Biochemist: One glutamate stands out on this target, ringed by histidine, tyrosine, lysine and arginine from the binder. The target is a 4Fe-4S ferredoxin-type domain-containing protein from Euryarchaeota, and the binder is a helical minibinder of 78 residues.

Target: MVLAVVQRFGKTYAPRPGVIAPACIGCGKCERICPVHAITVTEGRATIDLSRCIRCYCCHEMCTEHAIALSRGLTGRLLARLLG

Starting binder: SPYSMKEYERLHGAPYPDIVEALENGDVELARMLLKERLAEKEYALEYVKNSGEYSEEKVMFIERRIKKLKELIKELQ

This is the structural model for those sequences.
Amino acid sequence: MVLAVVQRFGKTYAPRPGVIAPACIGCGKCERICPVHAITVTEGRATIDLSRCIRCYCCHEMCTEHAIALSRGLTGRLLARLLG
Amino acid sequence: SPYSMKEYERLHGAPYPDIVEALENGDVELARMLLKERLAEKEYALEYVKNSGEYSEEKVMFIERRIKKLKELIKELQ
Repeated sequence: MVLAVVQRFGKTYAPRPGVIAPACIGCGKCERICPVHAITVTEGRATIDLSRCIRCYCCHEMCTEHAIALSRGLTGRLLARLLG
Repeated sequence: SPYSMKEYERLHGAPYPDIVEALENGDVELARMLLKERLAEKEYALEYVKNSGEYSEEKVMFIERRIKKLKELIKELQ
């Protein structure tokens, strides 16, 4: 039951990637790997367009500096607390 | 815990925080469930990339390698 609800609410429940600006060195690996081109690197910093992001987490896995953190938004955090 | 964070990091590279927390709490079943969820999301992304007009073999190969790693990790938690 709980797992089925999580699958149905997908992106709302799933963690989203975010950039830790001080850790980012601007190498561009995340931009290159993003399948939906949701990431741009300008002035040595990555930014993520969460509306384009499909939550595949390839950018998180690619970043050797660990500058891409995963977190739930407020709605997702509330839903995780209710379901968990 | 029978599954170490060192092995998780070696196999996966960049650990998922909710999965790390589950493993630290000894909740192996929750960790497996979350890993399967991440696997499903990756498989979905792979199909998206393969069906897009901007198909890239490099991106496909990267996603496929990460899927393989997730499957290996799920198997090790059984």

Structural biologist: That is the target's Glu61. Every structure and change in binding here is computed, not measured. Mutations are always in the binder, and each trial is compared with the template, the best design so far.

Biochemist: Start with Met33 to Tyr and Ile63 to Asn. Met33, in helix 3, has no lasting contact; Ile63, in helix 4, rests on target Cys58. Would this variant outcompete the template?

Structural biologist: No, it is predicted to lose, and no reliable pose emerges. Polar asparagine may suit the Cys58 patch poorly, though tyrosine could also be responsible.

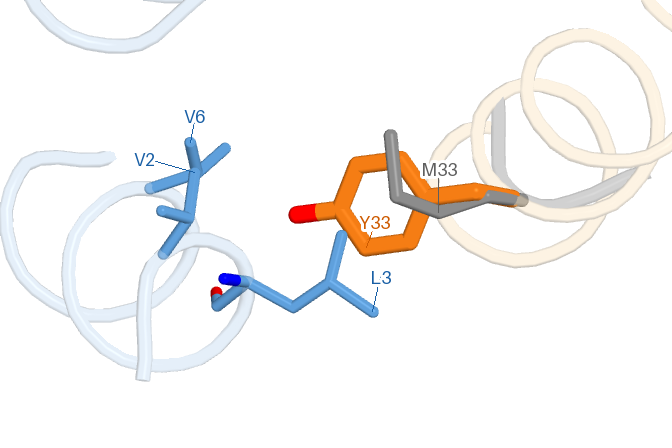
Met33 to Tyr, overlaid on the template's pose near target Val2, Leu3 and Val6, with the old side chain gray, the new orange and target residues blue. These views use one predicted model apiece and draw its polar contacts as dashes; a bond that most other predictions lack is treated as absent in the text.

Biochemist: Take Lys42 to Leu and Lys59 to His. Lys42, in helix 3, hydrogen-bonds to the target's Cys56 backbone, touches Cys58 and pairs with Glu61. Lys59, in helix 4, touches target Ile33 and bonds to the Cys34 backbone. What is the impact?

Structural biologist: Predicted binding falls sharply, with no dependable pose. Leucine cannot make lysine's polar bonds, and histidine probably lacks the reach.

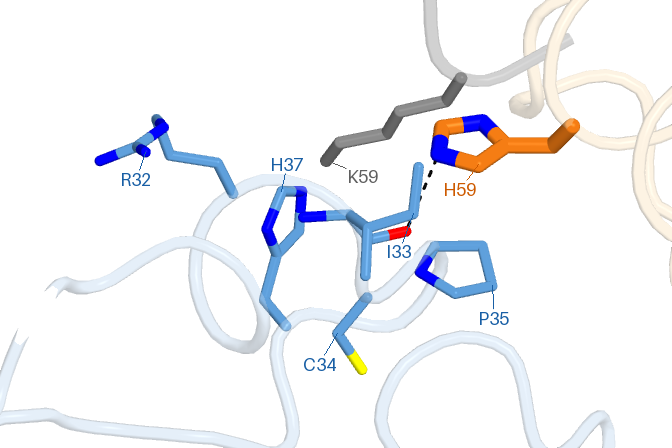
Lys59 to His, beside target Ile33, Cys34 and Pro35.

Biochemist: Consider Lys59 to Leu, at that Cys34 contact, and Arg66 to Gln, where helix 4 forms a salt bridge with target Glu61. Is binding raised, lowered or preserved?

Structural biologist: Lowered, in the prediction, and the pose is uncertain. Leucine cannot supply the backbone hydrogen bond, a likely cost, while glutamine removes a charge.

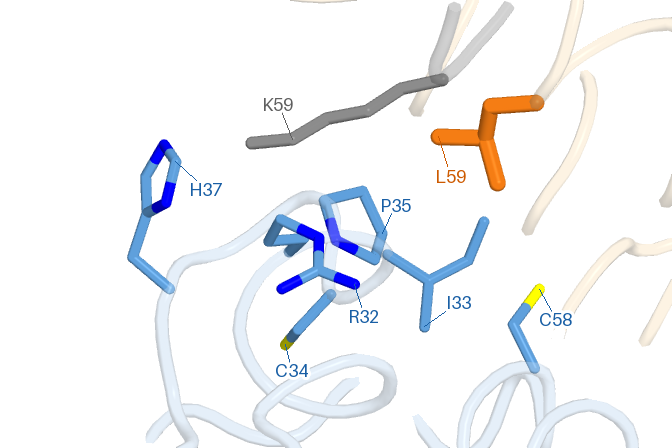
Lys59 to Leu, near target Ile33, Cys34 and Cys58.

Biochemist: Would Ala14 to Arg with Lys42 to Ala beat the template? Ala14, in a loop, lies against target His60 and Glu61, its backbone bonded to His60; Lys42 links Cys56 and Glu61.

Structural biologist: No, it is expected to lose heavily. The binder cannot be placed reliably, and losing lysine's polar links is again a plausible cause.

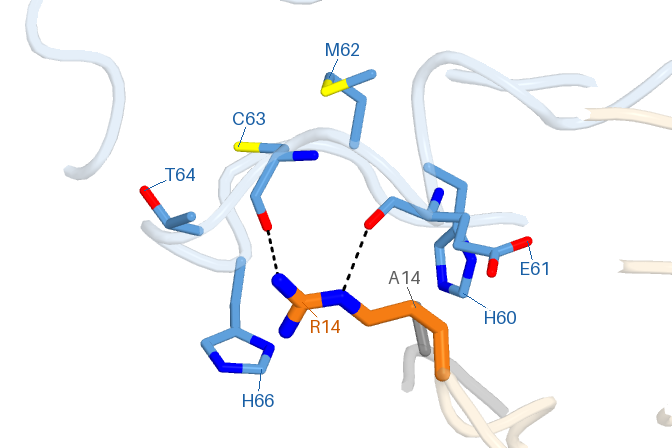
Ala14 to Arg, near target His60, Glu61 and His66.

Biochemist: What comes of Lys42 to Pro and Ile63 to His, both replacing residues that touch target Cys58?

Structural biologist: Computed binding drops steeply, leaving no trustworthy pose. Proline removes the amine and probably distorts helix 3; histidine's share is unclear.

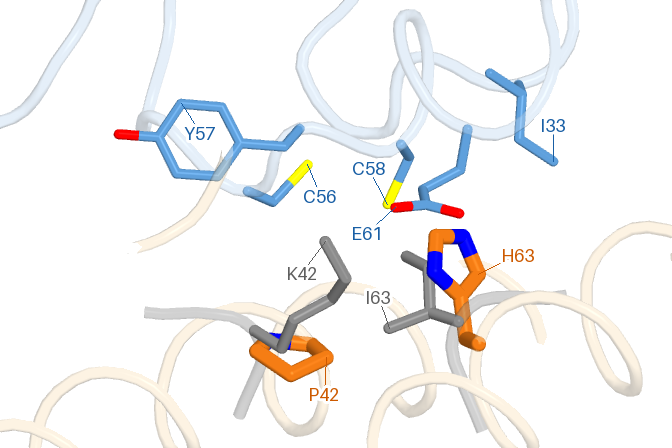
Lys42 to Pro and Ile63 to His, around target Cys56, Cys58 and Glu61.

Biochemist: Consider Glu41 to Met and Glu58 to Val. Glu41, in helix 3, grazes target Ala14, Arg55 and Tyr57; Glu58, in helix 4, pairs with target Arg32. Does binding shift?

Structural biologist: It is predicted to hold, so the template stays. Met41 meets target Val6 and Cys56, but the Arg32 salt bridge and Lys59's backbone bond disappear. Gains and losses may cancel.

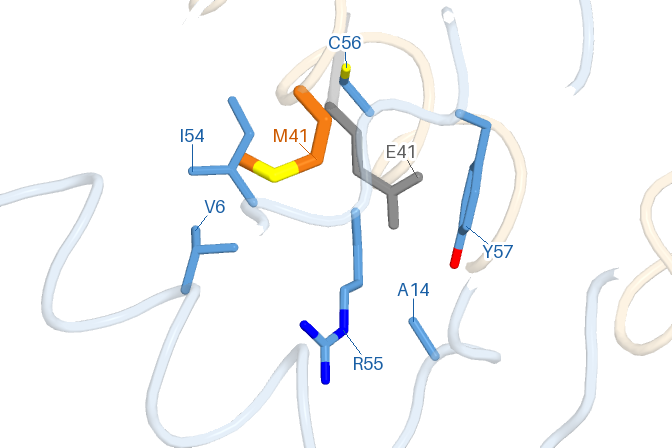
Glu41 to Met, among target Val6, Arg55, Cys56 and Tyr57.

Biochemist: Could Ala14 to Phe with Arg66 to Leu win? Both original residues touch target Glu61, the arginine through a salt bridge.

Structural biologist: No, a large loss is predicted, without a credible pose. The ring may crowd the loop, and leucine offers Glu61 no polar partner.

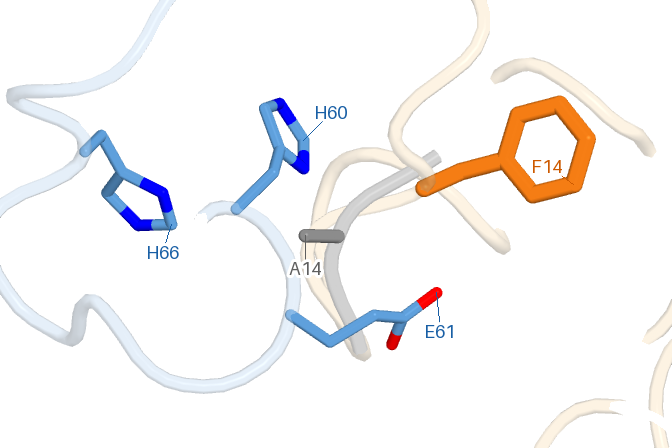
Ala14 to Phe, near target His60, Glu61 and His66.

Biochemist: Assess Arg38 to Phe, Lys42 to Ala and Phe62 to Ser. Arg38, in helix 3, leans on target Tyr57; Lys42 holds Cys56 and Glu61; Phe62, in helix 4, covers target Ile33, Cys58 and Met62.

Structural biologist: Modelled binding is far weaker and the pose unresolved. Serine cannot cover that hydrophobic patch, but the missing lysine could matter as much.

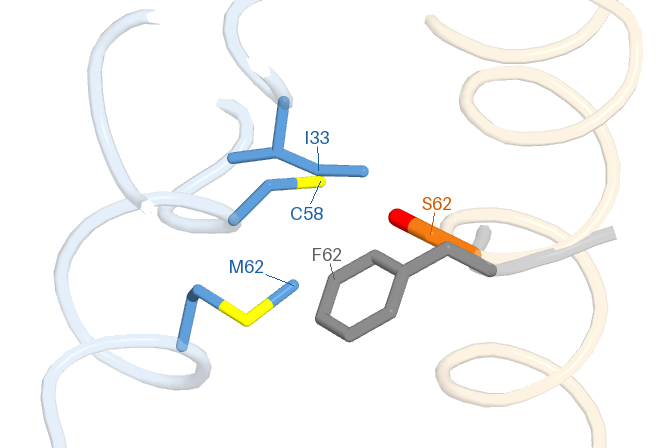
Phe62 to Ser, overlaid on the template's pose by target Ile33, Cys58 and Met62.

Biochemist: Consider Met33 to Leu and Glu41 to Phe, at helix 3 positions with little or no target contact. Which way does binding go?

Structural biologist: Up, by prediction, and this becomes the template. Leu33 reaches target Leu83, while Phe41 settles against target Gln7, Gly10, Ala14 and Arg55. Both plausibly bury more surface.

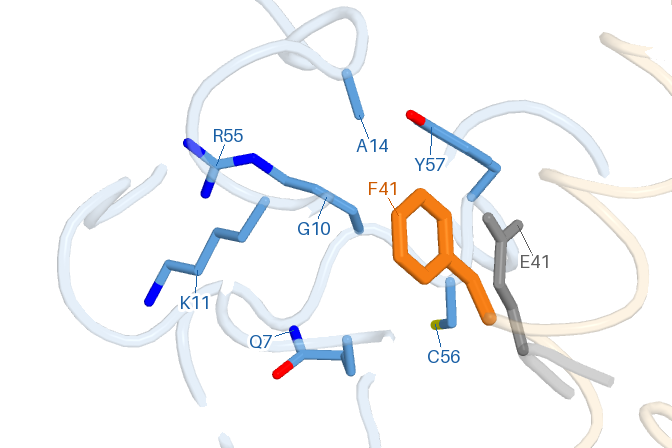
Glu41 to Phe, among target Gln7, Gly10, Ala14 and Arg55.

Biochemist: Would Asp18 to Glu with Ser52 to Gly outcompete that? Asp18, in helix 2, pairs with target Arg72; Ser52, in helix 3, has no regular partner.

Structural biologist: Yes, it is predicted to, and both mutations carry forward. Glu18 keeps the salt bridge and also lies against Arg72, perhaps through its extra length. Gly52 stays clear of the target, but could still contribute.

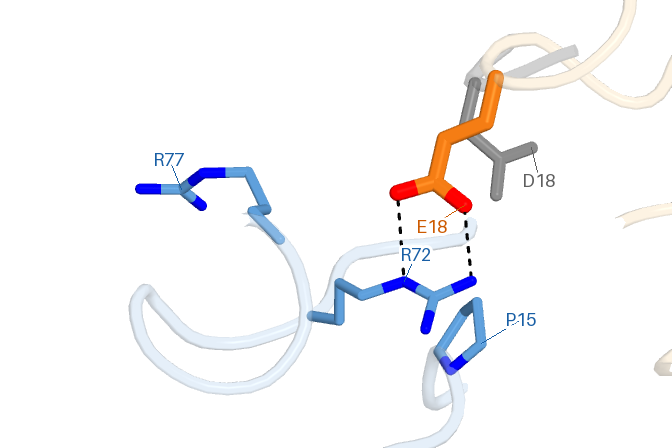
Asp18 to Glu, near target Pro15, Arg72 and Arg77.

Biochemist: What is the effect of Leu30 to Lys, Leu33 to Ala and Tyr48 to Asp? These helix 3 residues touch target Gly84, Leu83, and Pro35 with Val36, respectively.

Structural biologist: Expected binding decreases greatly. All those contacts vanish, and Asp48 merely brushes target Ile54. Charged or tiny side chains probably serve these nonpolar spots badly.

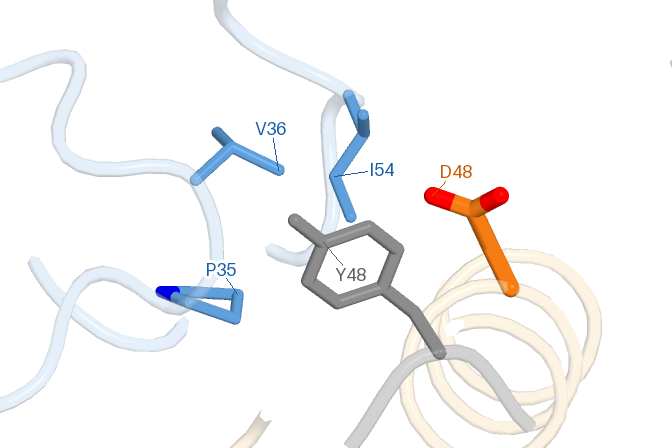
Tyr48 to Asp, near target Pro35, Val36 and Ile54.

Biochemist: Consider Leu34 to Phe and Glu54 to Pro. Leu34, in helix 3, skims target Arg72 and Ala80; Glu54, in a loop, hydrogen-bonds to target His37. Stronger, weaker or similar?

Structural biologist: Similar, computationally, so neither is kept. Phe34 rests on Ala80 while Pro54 loses His37, possibly an even trade.

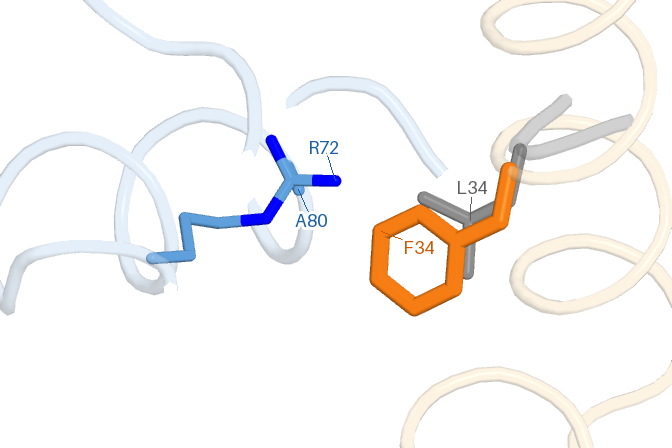
Leu34 to Phe, beside target Arg72 and Ala80.

Biochemist: Would Ala14 to Arg, Glu18 to Val and Phe62 to Leu beat the template? The originals contact target His60, Arg72 and the patch around Cys58, respectively.

Structural biologist: No, the predicted loss is large. Arg14 gains a hydrogen bond to target His66, but Val18 abandons Arg72, and Leu62 keeps Ile33 and Met62 while losing Cys58 and Glu61. Those losses probably dominate.

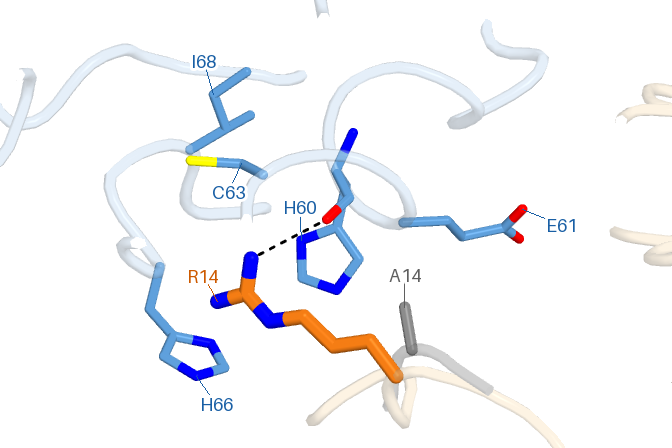
Ala14 to Arg, beside target His60, Glu61 and His66.

Biochemist: Assess Tyr8 to Phe in helix 1, Ala14 to Met and Val20 to Ile in helix 2. Only Ala14 has a steady target contact, with His60.

Structural biologist: Predicted binding is essentially unaffected, and the template stands. Met14 just grazes target His60 and His66, and the others remain unengaged. Position 14 apparently tolerates a flexible replacement.

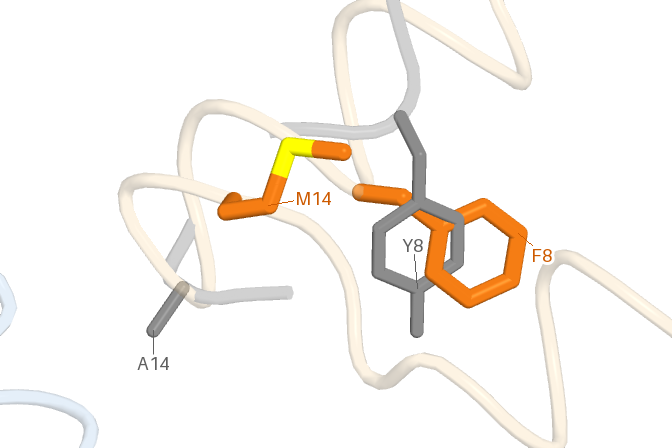
Ala14 to Met and Tyr8 to Phe, with the old binder overlaid on the new pose and no target residue near enough to draw.

Biochemist: Consider Phe41 to Tyr, Ile63 to Leu and Arg66 to Asn. Phe41 touches target Val6, Gly10, Ala14 and Arg55; Ile63 touches Cys58; Arg66 pairs with Glu61. What happens to binding?

Structural biologist: It is preserved in the model, so nothing is adopted. Tyr41 hydrogen-bonds to the target's Gly10 backbone, Leu63 still covers Cys58, and Asn66 hydrogen-bonds to Glu61. Charge at 66 thus seems dispensable here, although the glutamine variant lost alongside Leu59.

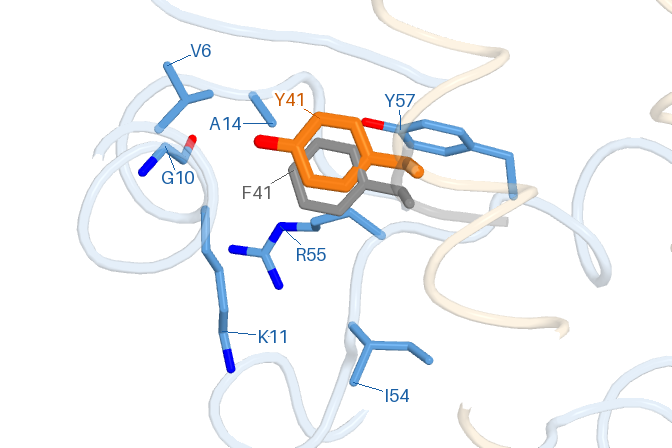
Phe41 to Tyr, among target Gly10, Ala14, Arg55 and Tyr57.

Biochemist: Would Pro17 to Asp, Phe41 to Lys and Lys59 to Arg come out ahead? Pro17, in helix 2, now lacks a steady contact; Phe41 sits between target Val6 and Arg55; Lys59 bonds to the Cys34 backbone.

Structural biologist: No, it is predicted to trail badly. Asp17 finds no partner, and Arg59 keeps its bond and adds one to the target's Arg32 backbone. Suspicion falls on Lys41, which loses Val6, Gly10 and Ala14 and puts positive charge beside Arg55.

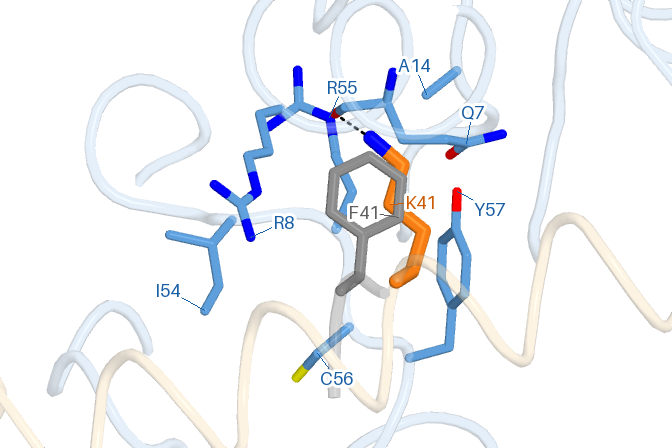
Phe41 to Lys, near target Arg55, Cys56 and Tyr57.

Biochemist: What do Tyr16 to Asn and Lys42 to Leu do? Tyr16, in a loop, lies on target His60, Glu61 and Leu70 and hydrogen-bonds to Glu61, which is also Lys42's partner.

Structural biologist: Computed binding decreases. Asn16 only brushes Leu70, and Leu42 hardly reaches Cys56 or Cys58. Stripping Glu61 of these partners is a likely reason.

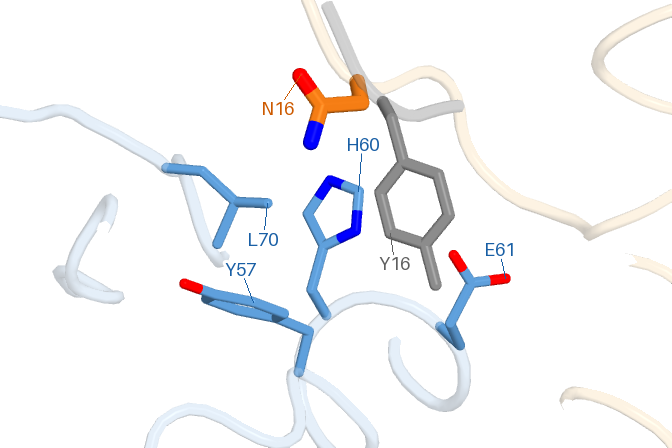
Tyr16 to Asn, near target Tyr57, His60, Glu61 and Leu70.

Biochemist: Consider Asp27 to Lys and Arg38 to Leu. Asp27, in a loop, grazes target Gly84; Arg38 touches target Pro15 and Tyr57, close to the like charge of Arg72. Up, down or level?

Structural biologist: Down, as predicted. Leu38 keeps Tyr57 and sheds the repulsion but loses Pro15, and Lys27 has no stable contact. The contacts don't clearly explain the decline.

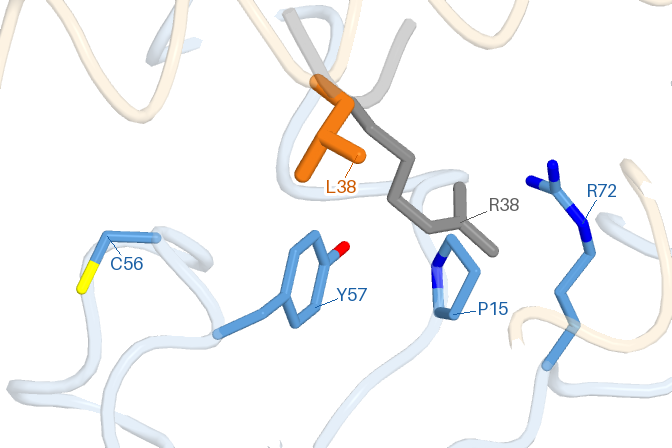
Arg38 to Leu, near target Pro15, Tyr57 and Arg72.

Biochemist: Would Arg38 to Ile, Ala40 to Tyr and Lys69 to Arg outcompete the template? Arg38 has those same neighbors; Ala40, in helix 3, and Lys69, in helix 4, have no steady contacts.

Structural biologist: Yes, a gain is predicted, and all three are kept. Ile38 rests on target Tyr57, Tyr40 reaches target Val6, and binder Tyr16 regains Tyr57; Arg69 stays unengaged. Since the Leu38 variant also removed the charge yet lost, the added packing may matter more, though no mutation is tested alone.

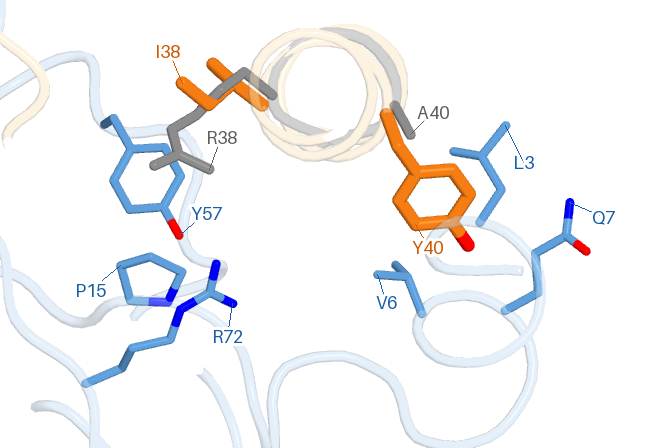
Arg38 to Ile and Ala40 to Tyr, near target Val6, Pro15, Tyr57 and Arg72.

Biochemist: Which design is best overall?

Structural biologist: That one, with a confidently modelled interface and predicted binding far above the start. It carries Glu18, Leu33, Ile38, Tyr40, Phe41, Gly52 and Arg69.

Final binder: SPYSMKEYERLHGAPYPEIVEALENGDVELARLLLKEILYFKEYALEYVKNGGEYSEEKVMFIERRIKRLKELIKELQ

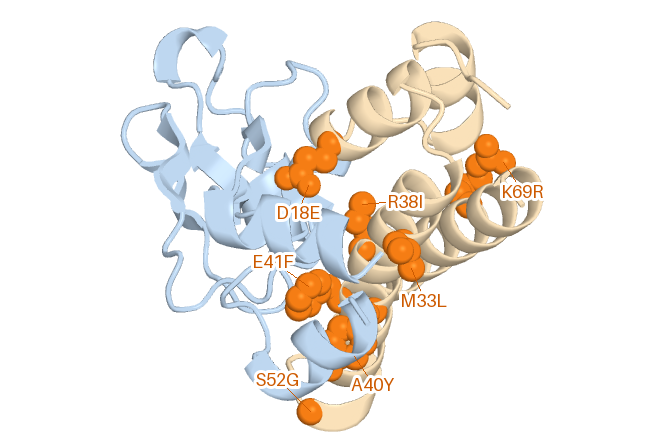
The final complex, with the target pale blue, the binder pale orange and side chains that differ from the start as orange spheres.

Biochemist: So what does this target want from a binder?

Structural biologist: The predictions favor polar partners for target Glu61: binder Tyr16, Lys42 and arginine or asparagine at 66. Every variant lacking Lys42 loses, though always with other mutations present. They also favor Lys59 reaching the target's Cys34 backbone, and glutamate at 18 facing target Arg72.

Around those, they favor hydrophobic cover: Phe62 and an aliphatic residue at 63 over target Cys58, Tyr48 on Pro35 and Val36, an aromatic ring at 41 between Gly10 and Arg55, Tyr40 on Val6, and leucines at 30 and 33 against the target's C-terminal end. They argue against proline at 42, positive charge at 41, shrinking the interface aromatics, and putting polar side chains on the nonpolar patches.